# Shaping a minibinder against a Campylobacter TonB-dependent receptor domain

A phenylalanine on the last β-strand of the target, a TonB-dependent receptor domain-containing protein from Campylobacter, marks a site where hydrophobic side chains adjoin acidic loops. Mutations in a 70-residue minibinder were examined against this site. All structures and binding outcomes described here came from computation rather than experiment.

Target sequence: RKETRNGQTRDMFVNINRATHKGFEFSAGYFATKDLELGGNYSYIVVTNDKSDAKVYNLPKHKAFLYADYKITPKLSAYVSQEISSGKYVLSEKETRLAGFGVTNLKLTYKPIDSLSIEAGVSNLFDKNYEYDEGYPEEGRVFFSNIRYKF

Starting binder: MAYAKQFKVGGTTIFILIYEQEDGELDLFIVAVDKENNKELISIMRQMADTDDPETRRRLFREIMRLIRR

Here is the predicted structure of the unmutated complex.
Amino acid sequence: RKETRNGQTRDMFVNINRATHKGFEFSAGYFATKDLELGGNYSYIVVTNDKSDAKVYNLPKHKAFLYADYKITPKLSAYVSQEISSGKYVLSEKETRLAGFGVTNLKLTYKPIDSLSIEAGVSNLFDKNYEYDEGYPEEGRVFFSNIRYKF
Amino acid sequence: MAYAKQFKVGGTTIFILIYEQEDGELDLFIVAVDKENNKELISIMRQMADTDDPETRRRLFREIMRLIRR
């Protein structure tokens, strides 16, 4: 199967997985500057000529995860990510469809010394209502801060 | 050792958690959630605050970390 390699930019790395029997996954990272990393992954499920149904259940046809990691200073970095999923079909008592979604996460990390790490961030920044599995809503927006110290 | 405390400020629930890892690392967490959108996280945080059992606290701590680091 065709794979993508050797991007046209410096400090690029690419992880190309072989396609599955019914799809493929592509991952890449790109060091846009010495302080900025961009990357993510994407998976695509191709429904082949199957018998009566021809539908993929419990799997979204398109999934993507994108991130940016920026070193603001040698001790301070920012991270942003976006998780994106198309809708999917679910077969429980009857066929239903779960909606697609997009979720944004943010985090700042400050390490003033090797033994001290301070994080602050927001998961699900836009407070999206979404489910990976029918009937199990995922968490909404959460603000968090963490101070970690190792003696 | 662990300490967990919950506060409400307006419609926001604030949870403060101090947890010492088995390798000696000390973690302080401050988590703020909208009560309506984070029922599982709030429930787990309340369980964390209400238990004295170290094994239960360790399990609940891992679950909290799973829920907020997505």
């Amino acid at each position: 199967r065709k794979e993508t390699r050797n991007g046209q930019t410096r400090d690029m790395f690419v992880n190309i997985n072989r396609a599955t029997h019914k799809g493929f996954e592509f991952s890449a990272g790109y060091f846009a500057t010495k302080d900025l990393e961009l990357g993510g992954n994407y998976s695509y499920i191709v429904v082949t000529n199957d018998k009566s149904d021809a539908k993929v259940y419990n799997l979204p046809k398109h999934k993507a995860f994108l991130y940016a990691d920026y070193k603001i200073t040698p001790k301070l970095s920012a991270y942003v990510s976006q998780e994106i999923s198309s809708g999917k079909y679910v077969l429980s008592e009857k066929e239903t469809r779960l909606a697609g979604f997009g979720v944004t996460n943010l985090k700042l990390t400050y390490k003033p010394i090797d033994s001290l790490s301070i994080e602050a961030g927001v998961s699900n920044l836009f407070d999206k209502n979404y489910e990976y599995d029918e009937g199990y809503p995922e968490e909404g927006r959460v603000f968090f801060s963490n101070i970690r110290y190792k003696f | 050792m662990a300490y967990a405390k919950q506060f409400k400020v307006g419609g926001t629930t604030i949870f403060i958690l101090i947890y010492e890892q088995e390798d000696g690392e000390l973690d302080l967490f401050i988590v703020a959630v909208d009560k309506e959108n984070n029922k599982e996280l709030i429930s787990i945080m309340r369980q964390m605050a209400d238990t004295d059992d170290p094994e239960t606290r360790r399990r609940l701590f891992r679950e909290i970390m799973r829920l907020i680091r997505r």

The binder's third strand paired with the target backbone from Phe143 to Tyr149, while its helices covered target Val142 and Phe144. Each design was built on, and compared with, the best one so far, termed the baseline. Below, residues numbered up to 70 belong to the binder, and higher numbers to the target.

## 1. L41F

With L41F, the binder was predicted to bind less tightly. Leu41, in the first helix, had rested against target Val142 and hydrogen-bonded through its backbone to Glu139. The variant could not be placed reliably, suggesting that an aromatic ring was too bulky here.

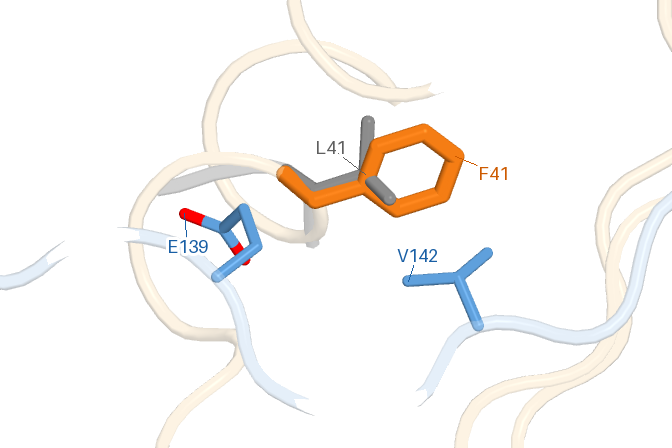
L41F beside target Glu139 and Val142, with the old side chain gray, the new one orange and target residues blue. Throughout, dashed lines are the polar contacts of just the one model drawn; the discussion ignores those that don't recur across predictions.

## 2. I30F and D34I

The computed result of I30F and D34I was much poorer binding. In the third strand, Ile30 had paired with the backbone of target Ser145, and Asp34 had lain near the like-charged Asp127. Any relief of that repulsion was insufficient, as no dependable complex emerged.

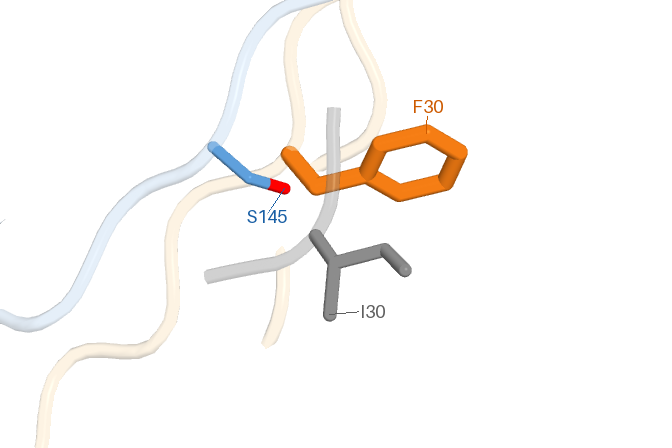
I30F beside target Ser145.

## 3. N37K, L67R and R69Q

With N37K, L67R and R69Q, the modelled association improved, and this design became the baseline. Loop residue Asn37 had hydrogen-bonded to target Asp127 and Gly140; lysine formed a salt bridge with Asp127 and hydrogen bonds to its backbone and to Asn129. In the second helix, Arg67 kept leucine's packing against Glu139 and added a salt bridge. Near the C-terminus, where Arg69 had lacked a stable partner, glutamine bonded to Glu119 and Arg148 and lay against Phe144. Positive charge plausibly suited the acidic loops, although no single mutation could be credited.

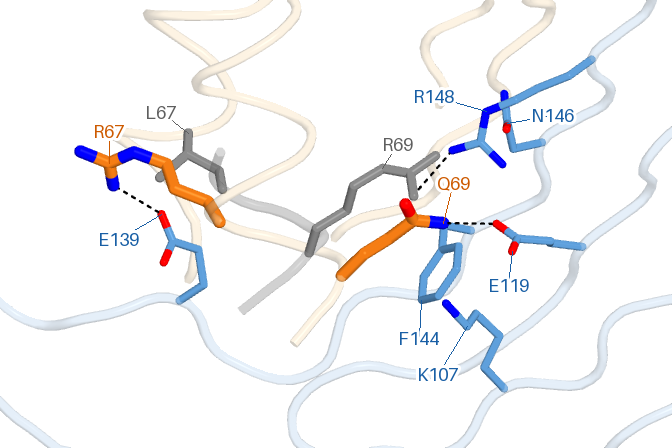
R69Q and L67R among target residues including Glu119, Glu139, Phe144 and Arg148.

## 4. I30F and R70E

The I30F, R70E variant was expected to bind worse. Phe30 preserved the backbone pairing with target Ser145. The terminal Arg70 had formed a salt bridge with Glu83 and hydrogen bonds to Ser81 and Tyr130, whereas glutamate only grazed Tyr132, perhaps repelled by Glu83. Binder Phe29 also lost its packing against Phe144 and Ser145.

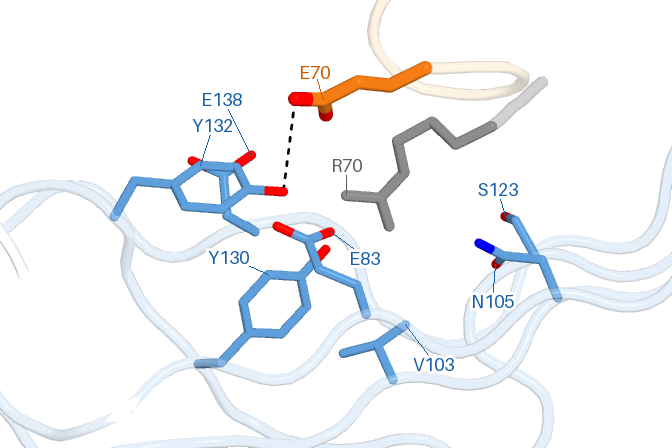
R70E among target residues including Glu83, Tyr130 and Tyr132.

## 5. N38L

When N38L was examined, predicted binding was greatly diminished. Loop residue Asn38 had hydrogen-bonded to the backbone of target Gly140. A leucine side chain cannot make that bond, which may explain why no convincing binding mode remained.

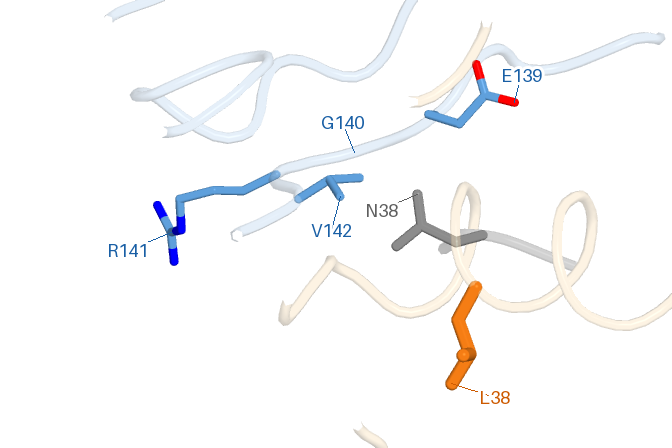
N38L laid onto the earlier design's pose, beside target Glu139 to Val142.

## 6. L41I, Q69P and R70K

For L41I, Q69P and R70K, the computed verdict was a loss. Ile41 kept contact with target Glu139 but no longer packed against Val142. Pro69 exchanged glutamine's contacts for a backbone bond to Ser123, and Lys70 engaged Glu119 and Phe144 instead of Ser81, Glu83 and Tyr130. Either the rearranged tail or the altered helix packing could have been responsible.

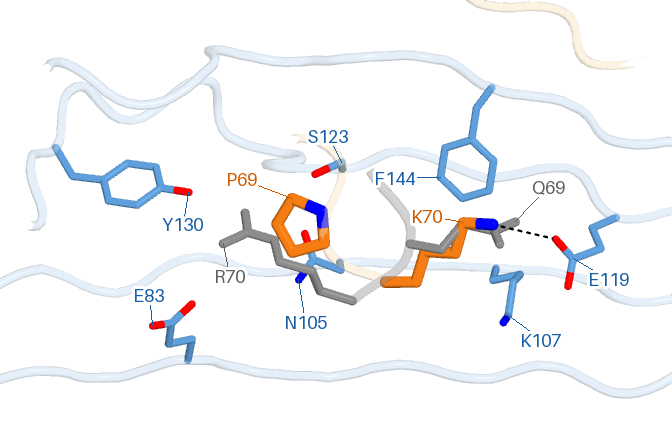
R70K and Q69P among target residues including Glu83, Glu119, Ser123 and Phe144.

## 7. K37P

With K37P, the binder appeared in the model to bind less tightly. Proline gave up lysine's bonds to target Asp127 and Asn129 and merely brushed Glu139, while binder Arg67 lost its salt bridge. New bridges from binder Asp34 to Arg141 and Lys35 to Asp127 apparently did not compensate.

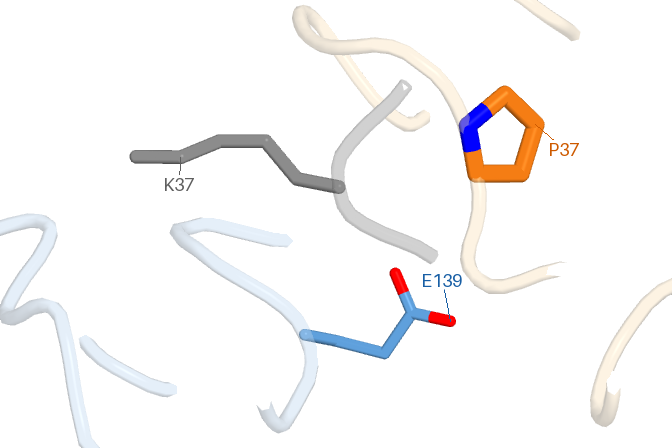
K37P near target Glu139, with the old binder laid onto the new pose.

## 8. L28W, F29E and I68L

The predicted consequence of L28W, F29E and I68L was far poorer binding. Strand residues Leu28 and Phe29 had covered target Phe144 to Ile147, and Ile68, in the second helix, had contacted Val142 and Phe144. The variant had no reliable placement. Added bulk and charge may have disrupted this largely hydrophobic surface, but their effects could not be separated.

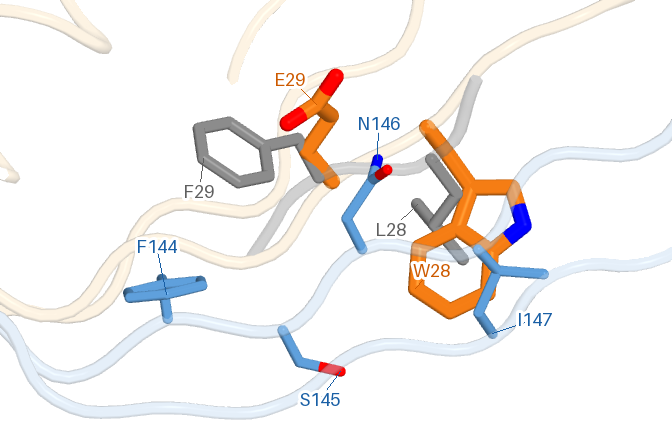
F29E and L28W laid onto the earlier design's pose, beside target Phe144 to Ile147.

## 9. L26W, V31I and I68H

With L26W, V31I and I68H, the modelled association deteriorated sharply. In the third strand, Leu26 had paired with target Tyr149 and leaned on Phe151, while Val31 made only glancing contact. Histidine put a more polar group where Ile68 had met Val142 and Phe144, but without a trustworthy complex the cause remained unresolved.

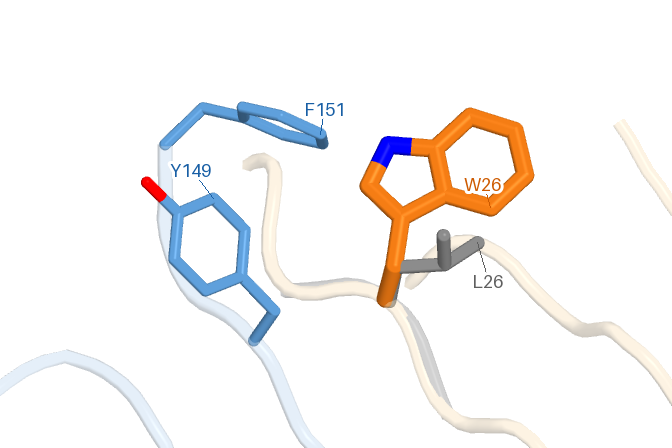
L26W beside target Tyr149 and Phe151.

## 10. K37E and R67H

The K37E, R67H variant was predicted to bind far worse, and its position on the target was uncertain. Lys37 and Arg67 had formed salt bridges with target Asp127 and Glu139. Glutamate reverses the first charge and histidine largely removes the second, probably spoiling the match to the acidic loops.

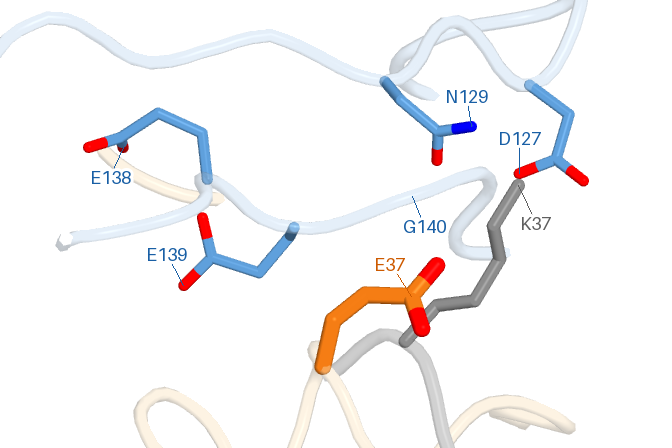
K37E among target residues including Asp127, Asn129 and Glu139.

## 11. L41G

On examination, L41G diminished predicted binding. Glycine made a backbone bond to target Glu139 but lost leucine's packing against Glu139 and Val142. Taken with the phenylalanine and isoleucine designs, this suggested a preference for both the size and the shape of leucine.

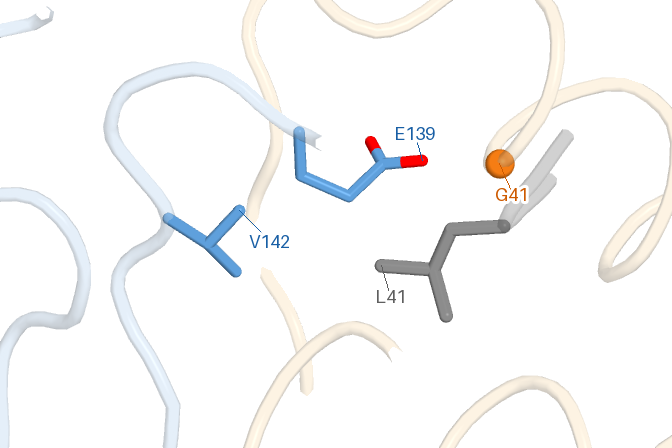
L41G beside target Glu139 and Val142.

## 12. F29L

For F29L, the computed verdict was a large gain, and the mutation was carried forward. In the pairing strand, Phe29 had lain against target Phe144, Ser145 and Asn146; leucine retained only Asn146. Binder Gln69 switched a hydrogen bond from Arg148 to Lys107, and Lys37 settled against Gly140. A smaller side chain may have eased crowding, although the contacts did not explain so large a gain.

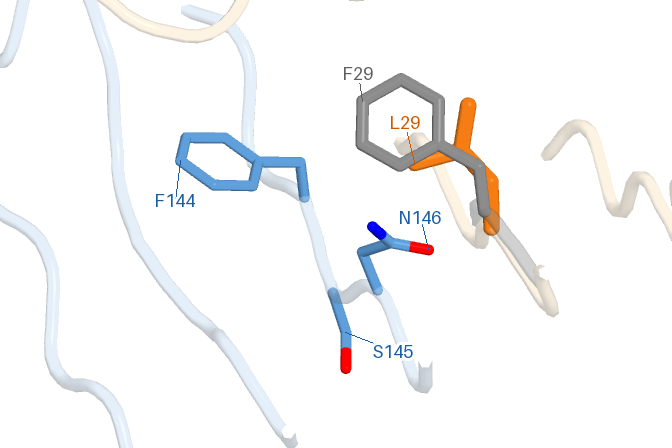
F29L beside target Phe144, Ser145 and Asn146.

## 13. T13V and D27N

With T13V and D27N, the binder was predicted to bind more tightly, giving a new baseline. Position 13, in the second strand, had no persistent target contact before or after. In the third strand, Asn27 kept aspartate's hydrogen bond to target Asn146, but both it and binder Glu25 lost salt bridges with Arg148. The contacts thus left the gain unexplained; valine, which favors strands, may have stabilized the binder itself.

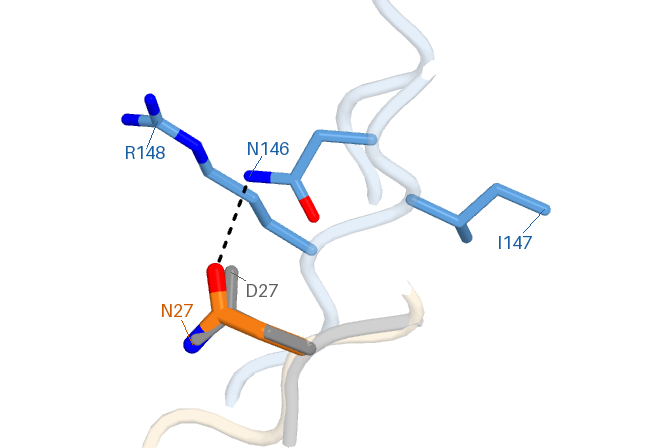
D27N beside target Asn146, Ile147 and Arg148.

## 14. L29F, E40R and I68L

The net prediction for L29F, E40R and I68L was poorer binding. In the first helix, Glu40 had scarcely reached target Glu139, whereas arginine formed a salt bridge with Glu138 and bonded to the Pro137 backbone. Positions 29 and 68 kept their partners, but binder Lys37 lost the backbone bond to Gly140 present in this baseline. Reversing the favorable F29L mutation was a plausible cost.

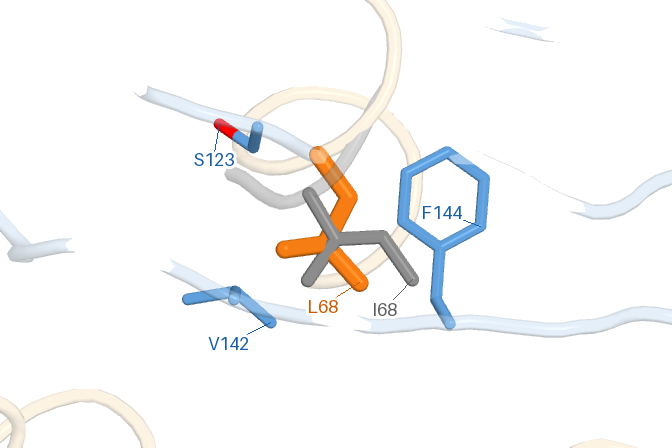
I68L beside target Ser123, Val142 and Phe144.

## 15. L29F and I68L

With L29F and I68L alone, the modelled association again deteriorated, so a loss did not require E40R. Phe29 still met target Asn146 and Leu68 still covered Val142 and Phe144, while binder Arg67 lost its packing against Glu139. Design 12 pointed toward Phe29 as the cause, but a contribution from Leu68 could not be excluded.

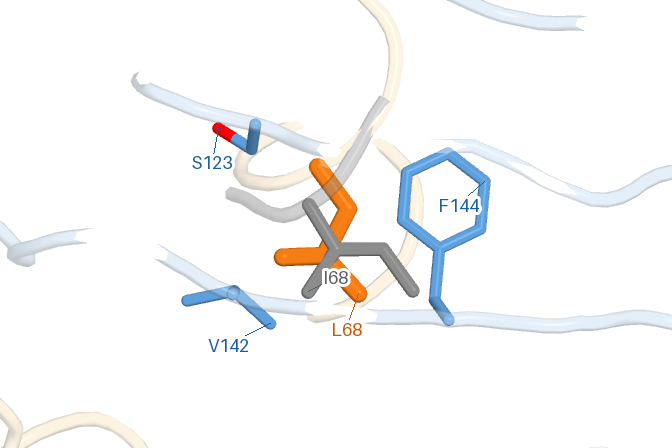
I68L shown with target Ser123, Val142 and Phe144.

## 16. V33M and E40R

The V33M, E40R variant was expected to bind about equally, and the baseline was retained. Met33, in the third strand, contacted target Val142 as valine had, and Arg40 again bridged to Glu138. That addition may have been offset by the loss of Ile68's packing against Val142 and Lys37's backbone bond to Gly140.

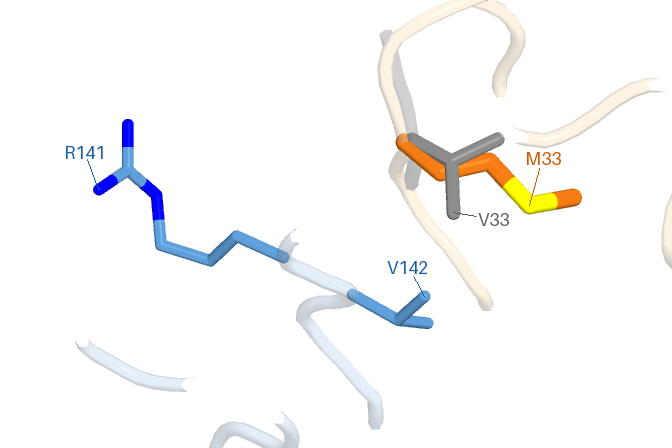
V33M beside target Arg141 and Val142.

## The resulting binder and the target's preferences

Design 13 was the best overall. It carried T13V, D27N, F29L, N37K, L67R and R69Q, and was predicted to bind far better than the starting binder, with a confidently modelled interface.

Final binder: MAYAKQFKVGGTVIFILIYEQEDGELNLLIVAVDKEKNKELISIMRQMADTDDPETRRRLFREIMRRIQR

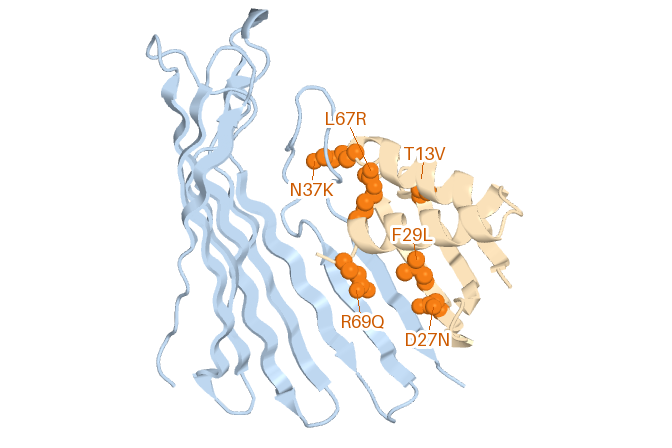
The whole final complex, with the target pale blue, the binder pale orange and side chains that differ from the start as orange spheres.

The predictions favored a binder strand whose Leu26, Leu28, Ile30 and Ala32 paired with the target backbone, supported by aliphatic side chains: Leu29 against target Asn146, Val33 and Leu41 against Val142, and Ile68 against Val142 and Phe144. Around this core, they favored positive charges at Lys37, Arg67 and Arg70, facing target Asp127, Glu139 and Glu83, and hydrogen-bonding amides at Asn27, Asn38 and Gln69.

Single mutations argued against phenylalanine at 29, proline at 37, leucine at 38, and phenylalanine or glycine at 41. Combined mutations argued less directly against acids at 37 or 70 and large aromatics along the pairing strand. Additional salt bridges did not by themselves guarantee better predicted binding.